The target was a pyruvate/ketoisovalerate oxidoreductase catalytic domain-containing protein from the Bacteroidota/Chlorobiota group.

Target sequence: MNQNMKILVAGVGGQGIVYLTNILVEAAILSDIPVSVSEIHGLSQRGGVVTSGIGLGKHNTGFIGKANVDLLFGLEPLETQRCITHLHKNSSVIFGNYKIAPYVVNAEMAVYPDMSVLATYLGEQCNEVVYIDEYPSDIDAVLYNVFLLGRATHMKMFPFSSAIIVTAIRNTVLEYHLEKTLAVFHRGVNYKAEFQSV

Starting nanobody, numbered sequentially along the chain: QVQLVESGGGSAQPGGSLRLSCAVSGSGFSINIMGWFRQAPGKQRELVARIYSDDGRINYADSVKGRFTISRDNGWNTVYLQSNSLKPEDSAVYYCNVEVKDLVLNIIYYYWGQGTQVTVSS

The two are predicted to dock like this:
Amino acid sequence: MNQNMKILVAGVGGQGIVYLTNILVEAAILSDIPVSVSEIHGLSQRGGVVTSGIGLGKHNTGFIGKANVDLLFGLEPLETQRCITHLHKNSSVIFGNYKIAPYVVNAEMAVYPDMSVLATYLGEQCNEVVYIDEYPSDIDAVLYNVFLLGRATHMKMFPFSSAIIVTAIRNTVLEYHLEKTLAVFHRGVNYKAEFQSV
Amino acid sequence: QVQLVESGGGSAQPGGSLRLSCAVSGSGFSINIMGWFRQAPGKQRELVARIYSDDGRINYADSVKGRFTISRDNGWNTVYLQSNSLKPEDSAVYYCNVEVKDLVLNIIYYYWGQGTQVTVSS
């Protein structure tokens, strides 16, 4: 199945951007979909990838430009807001309210927008927005990326079944992390919270 | 441009062995990961084995652990799959897959070989 689609995973160092990217790439490989990845390192990053652009389909690279992202995974709210110029009217966005300063920042000088207002704005500008205002309290924050991935399997634009994602996790995640990762993914698949933005 | 050529497929009896190889050609890239997938008619493509260049880590599918061995040459241009104790359910087209990084554009690409048939008689 050939599907031309550009996915952007955005957050800060330490949020498992590469980890989520590897799962999505494996899903594409298992689905026989051509795939490429662009990695972008931020100036204030802590030794890792800040964003990852994933190109699905023949002749589609992972390069991220103006209005060329079809699906955005926003792992951090300010980084999500910074990606608005990459979105278009047919874009889909999934993001959650877990705030991590990308570098040491005085809270008085770096003001987060009201996340419900941001989600409403994105809903007016994009095709579909899934907003997680509050993650379940019993999930480790390092696995919020996997929880969002589980939620994403229900989005219209998401190109992979939950079954393919489970196989991708089994193929890419280290054995001793595997059980917990799958449990959190399934929590995301089955999550029925009423905190999604209007 | 990267090209992959698989070889070493063919017919085997149950309990037999085959050695698959995949030669990677081209320039302007580094190879990060080399691996083997397989696909039987009407079935989903599946991972068989993968080897990572950064730390030498190897990942095998449960169905081939203890029977198949992945290895590579010192130059990381050729990956091998030594397939022992073959079973009829190992019959499939085997595909080489590589992850490469373009050294100029800093883009990661994934390439496939054309496939080589492995047939184990029942």

Every structure and binding effect here was computed, not observed in an experiment.

We begin with Y110E, in the binder's CDR3, where the tyrosine lay against target V25, I29 and V35. This variant was predicted to fall far short of the running best, our starting design. No reliable pose emerged, probably because a charged carboxylate is a poor substitute for a ring on a hydrophobic patch.

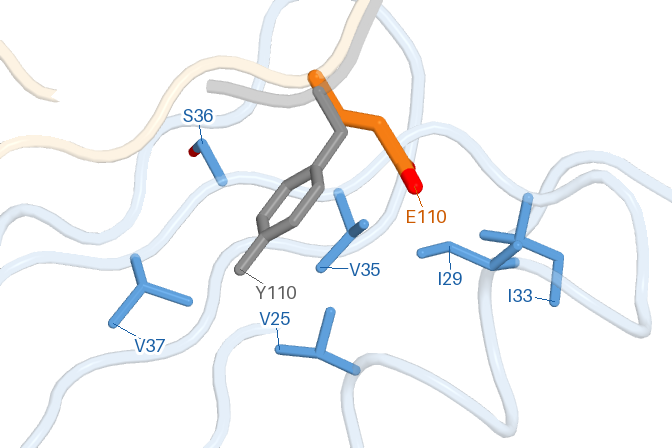
Y110E overlaid on the earlier pose near target V25, I29 and V35, with the old side chain gray, the new one orange and target residues blue. Here and below, any dashes link polar atoms that lie close in one sampled model; the description keeps to bonds found in a majority of the models.

Next came I33R/I108Y/Y109F. The binder's I33, in CDR1, had no stable contact. In CDR3, I108 packed against target V37 and paired with it through a backbone hydrogen bond, while Y109 rested on target S36. With these mutations, the binder was predicted to rank far higher, and it became the running best. Y108 kept the old contacts and reached target E39, F109 stayed on S36, and R33 found no firm partner. Binder F37 also picked up target L30, and Y110 picked up target S36. Broader packing may have helped, though no single mutation could take the credit.

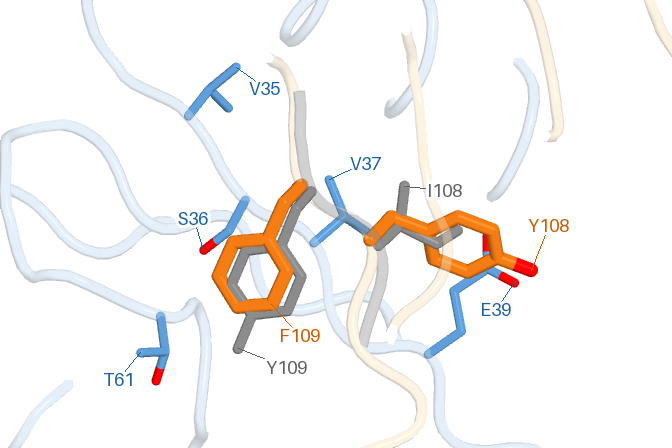
I108Y/Y109F beside target S36, V37 and E39.

E99I/L103G/Y108I changed two CDR3 residues without lasting contacts, plus the tyrosine on target V37 and E39. The computed verdict was a large loss. The model could not place the binder with confidence. Isoleucine at 108 had docked in the starting design, so the other mutations may have contributed, perhaps by unsettling the loop.

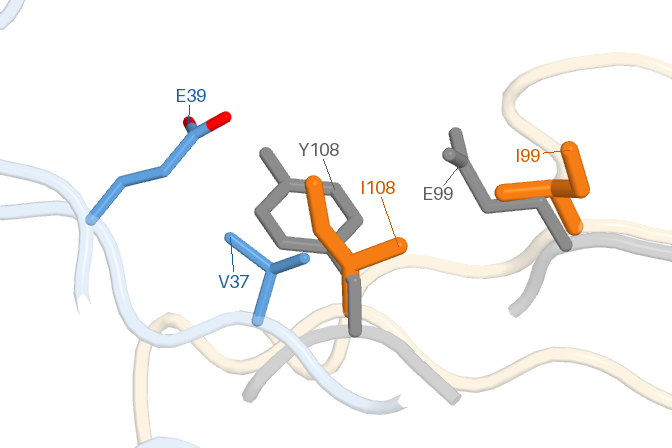
Y108I/E99I with target V37 and E39.

Y110F removed just the hydroxyl from the ring touching target V25, I29, V35 and S36. The prediction flagged a large drop in affinity. Phenylalanine kept the hydrophobic partners but lost S36, and binder Y108 stopped packing against target V37. The hydroxyl may have helped seat the loop, although these small shifts hardly explained so large an effect.

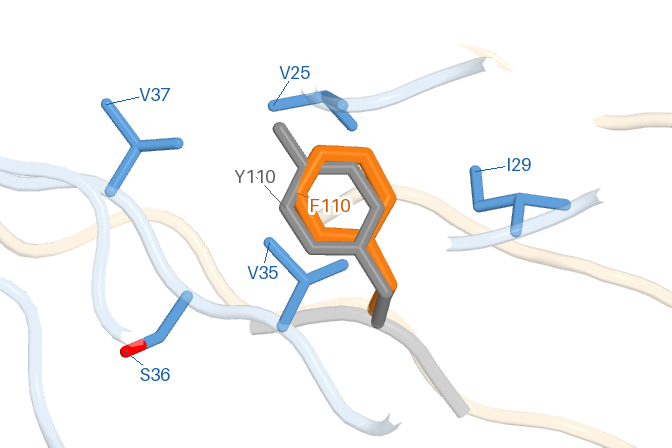
Y110F among target V25, I29, V35, S36 and V37.

E99K reversed the charge of a CDR3 residue that had no regular partner on the target. Once it was made, the binder was expected to grip more tightly, and this became the running best. The lysine had no regular partner either. One possible reason was longer-range electrostatics, since this face of the target carried the acidic E26, D32 and E39.

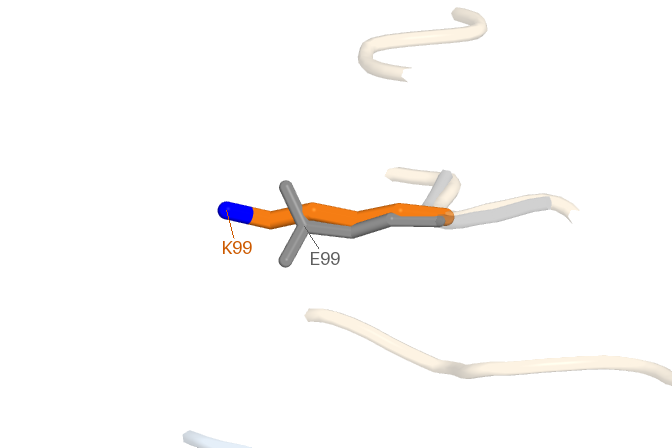
E99K, with no target residue near enough to draw.

Y108R/F109A/Y110T replaced a whole aromatic run: Y108 on target V37 and E39, F109 on S36 and now T61, and Y110 on V25, I29 and V35. In the modelling, this variant badly underperformed the running best. It had no dependable pose, plausibly because losing those rings removed too much packing surface.

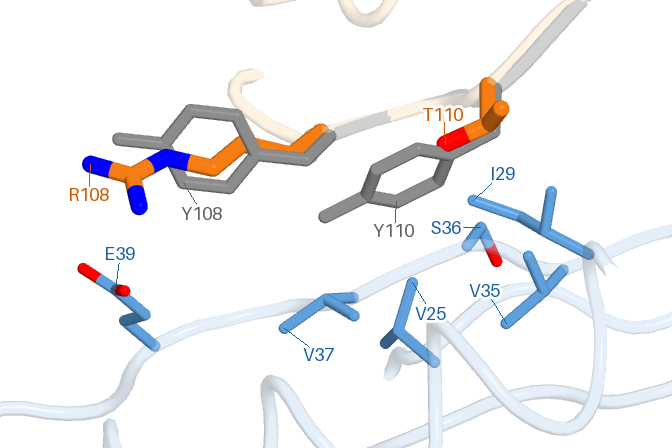
Y110T/Y108R overlaid on the earlier pose, near target V25, I29, V35, V37 and E39.

D54E/Y108T/F109Y combined a CDR2 residue lacking stable contacts with the rings on target V37 and E39 and on S36 and T61. The binder was predicted to rank below the running best. E54 stayed unengaged, Y109 kept S36 but lost T61, and T108 retained only the backbone bond to V37. That bond evidently survived a change of side chain, but threonine was probably too short to supply the packing.

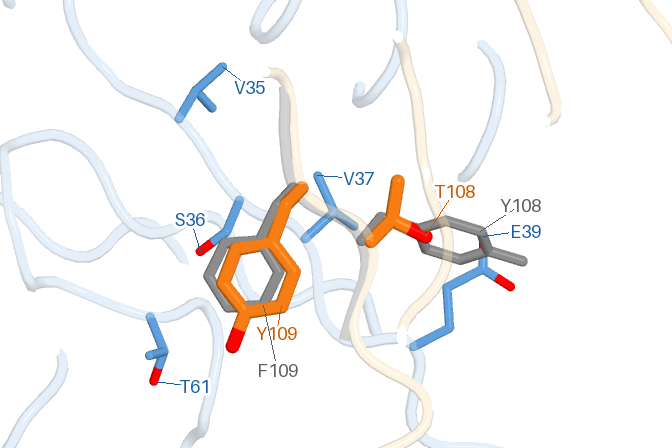
Y108T/F109Y near target S36, V37, E39 and T61.

Y108H/F109S/Y110W returned to the aromatic run, which stretched from target E39 to the V25, I29 and V35 patch. The predicted verdict was a heavy loss. H108 kept the backbone bond and E39 but stopped packing on V37, and S109 traded its packing for a hydrogen bond to S36. W110 covered the patch plus S36 and V37. Binder R57 even reached target L174, and binder N106 engaged target E39. So extra contacts were no guarantee, and they may not have made up for the altered fit of the rings.

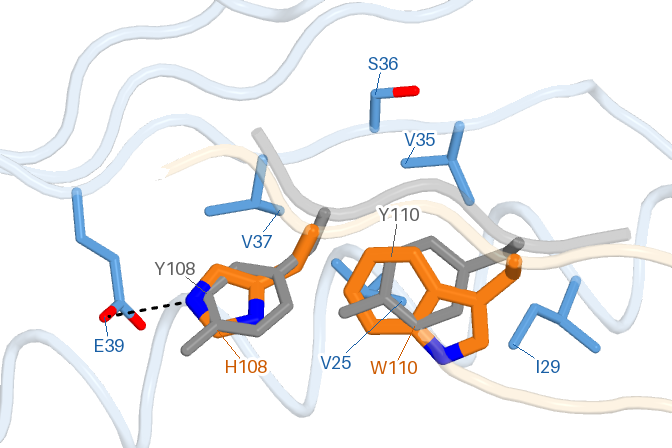
Y110W/Y108H against target V25, I29, V35, V37 and E39.

In R33G/I107L/F109Y, the binder's R33 had only grazed target E26 and I29. Its I107, in CDR3, had brushed target S36, V37, S38, T61 and F63, and F109 had rested on S36 and T61. The flag here was a large predicted loss of affinity. L107 settled against target S38 and G62, but G33 had no steady contact, and Y109 again lacked T61. Losing the arginine, the T61 contact or both may have outweighed the leucine's packing.

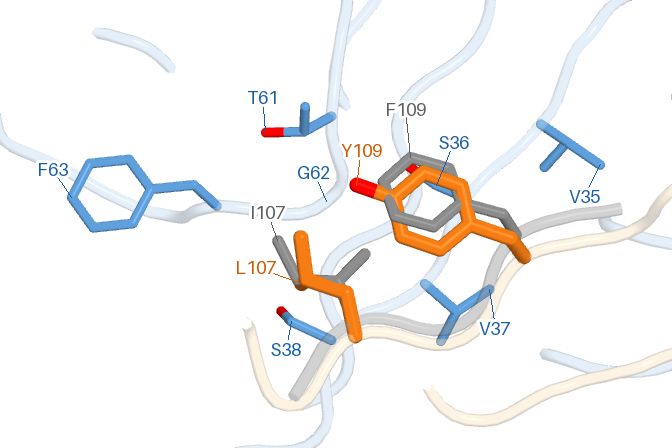
I107L/F109Y near target S36, S38, T61 and G62.

R33F/Y108H/Y110A changed the arginine near target E26 and I29, along with the tyrosines on V37 and E39 and on the hydrophobic patch. The binder was expected to hold on far more loosely than the running best. Its pose shifted: F33 skimmed target I29, H108 kept only the backbone bond, and A110 touched only I29. Alanine probably left much of the patch uncovered.

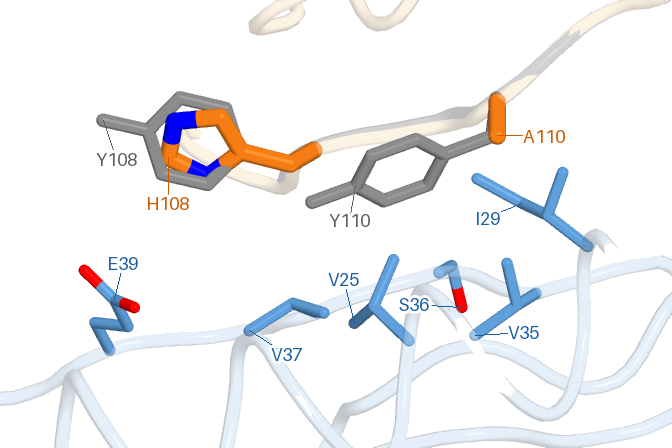
Y108H/Y110A with target V25, I29, V35, V37 and E39.

R33A/N106S/I107L altered that same arginine, the largely unengaged N106 in CDR3, and the isoleucine lying loosely by target S36 to S38, T61 and F63. This variant was predicted to perform far worse than the running best. No trustworthy pose was found, so contacts could not tell us why.

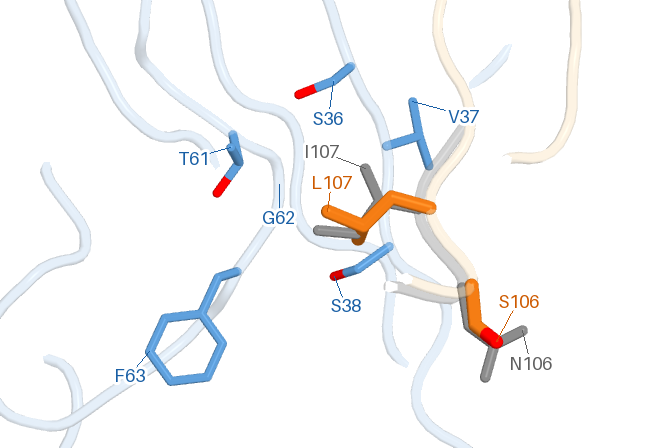
I107L/N106S near target S36, V37, S38, T61 and F63.

D54E, now alone, lengthened an acidic CDR2 side chain with no persistent target contact. The binder was predicted to rank alongside the running best, which stayed unchanged. Glutamate kept the charge and also found no partner. That suggested the earlier D54E/Y108T/F109Y loss came from its CDR3 mutations.

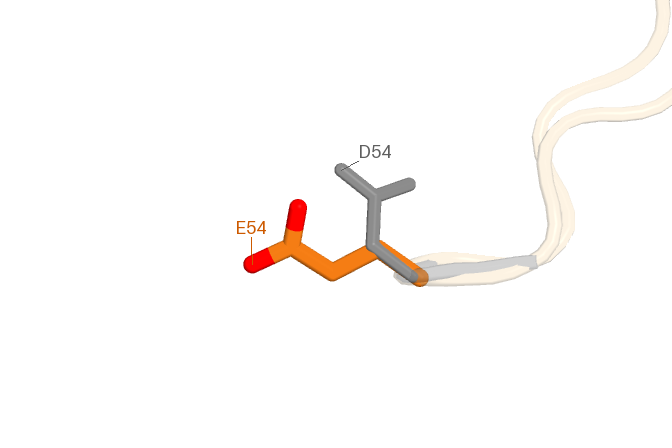
D54E, with no target residue close enough to show.

R33A, also alone, trimmed the arginine at the edge of target E26 and I29. The computed verdict was a large loss. Alanine made no stable contact, but there had been little to lose. The arginine may have acted through attraction to E26 or by supporting the binder's loops. Either way, its removal could have contributed to the losses with R33G and R33F too.

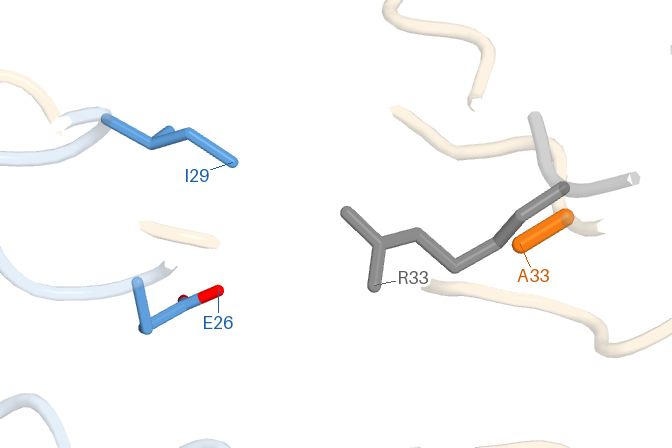
R33A beside target E26 and I29.

R33I/Y108I/F109D took out that arginine and the rings on target V37 and E39 and on S36 and T61. The calculation flagged a steep fall in affinity. No convincing pose remained. Reverting binder positions 33 and 108 probably undid earlier gains, while aspartate put a negative charge against an already acidic face.

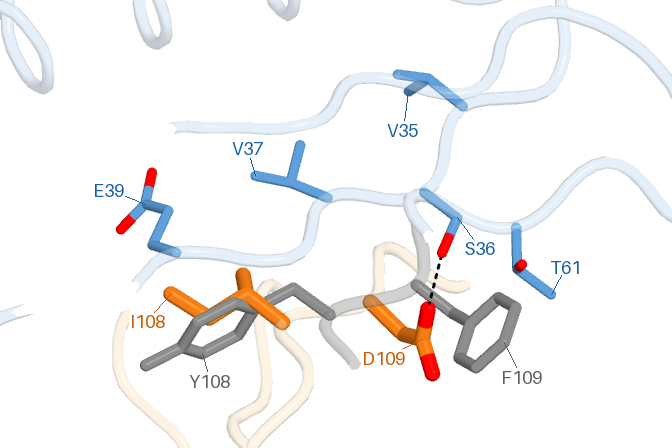
Y108I/F109D near target S36, V37, E39 and T61.

N32Q/N59F/N97V replaced three asparagines. N32 in CDR1 and N59 in CDR2 had no stable contacts in the running best, and N97, at the base of CDR3, just reached target I29. The binder was expected to grip more tightly, and it became the running best. Q32 and F59 stayed unengaged, while V97 packed against I29. In the binder's framework, Q44 hydrogen-bonded to the backbone of target L30, and R45 bonded to that of I29 and packed on L30, although Y108 lost its packing on V37. A nonpolar neighbor plausibly suited I29, but the valine was never tested alone.

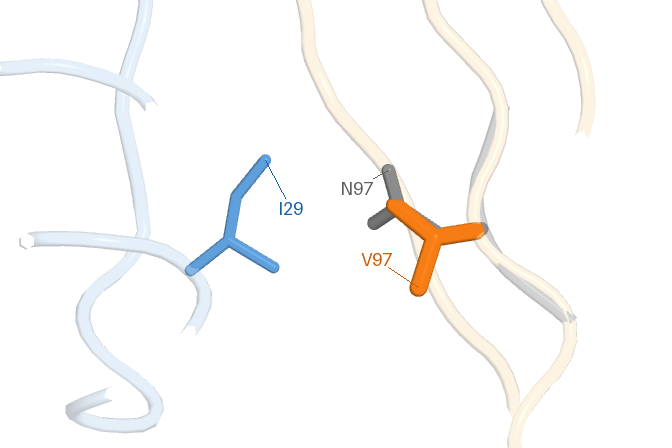
N97V next to target I29.

That variant was the best overall, carrying N32Q/I33R/N59F/N97V/E99K/I108Y/Y109F. It was predicted to bind far better than the start, with a confidently modelled interface.

Final sequence: QVQLVESGGGSAQPGGSLRLSCAVSGSGFSIQRMGWFRQAPGKQRELVARIYSDDGRIFYADSVKGRFTISRDNGWNTVYLQSNSLKPEDSAVYYCVVKVKDLVLNIYFYYWGQGTQVTVSS

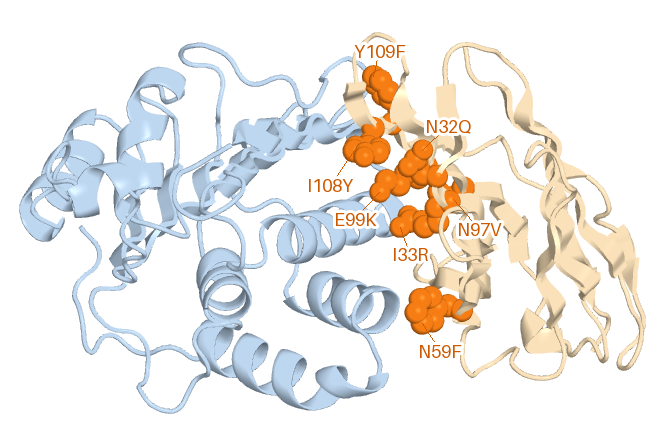
The final complex, with the target pale blue, the binder pale orange and side chains that differ from the start as orange spheres.

So what did this target want? The predictions favored nonpolar cover around target I29, supplied by binder F37, V97, Y110 and W112. They also favored CDR3 pairing with the target's strand, through backbone bonds from binder 108 to target V37 and from 110 to V35. Tyrosine was the preferred residue at 110, where even phenylalanine fell well short. The best designs had tyrosine at 108, reaching target E39, and phenylalanine at 109, on target S36 and T61, though neither was tested in isolation.

Around that core, the predictions favored positive charge. Binder R45 and R50 formed salt bridges with target D32 and E26, and R33 and K99 helped despite little or no direct contact. The things to avoid were removing R33, putting small or charged side chains in the aromatic run from 108 to 110, and assuming that more contacts meant a better design.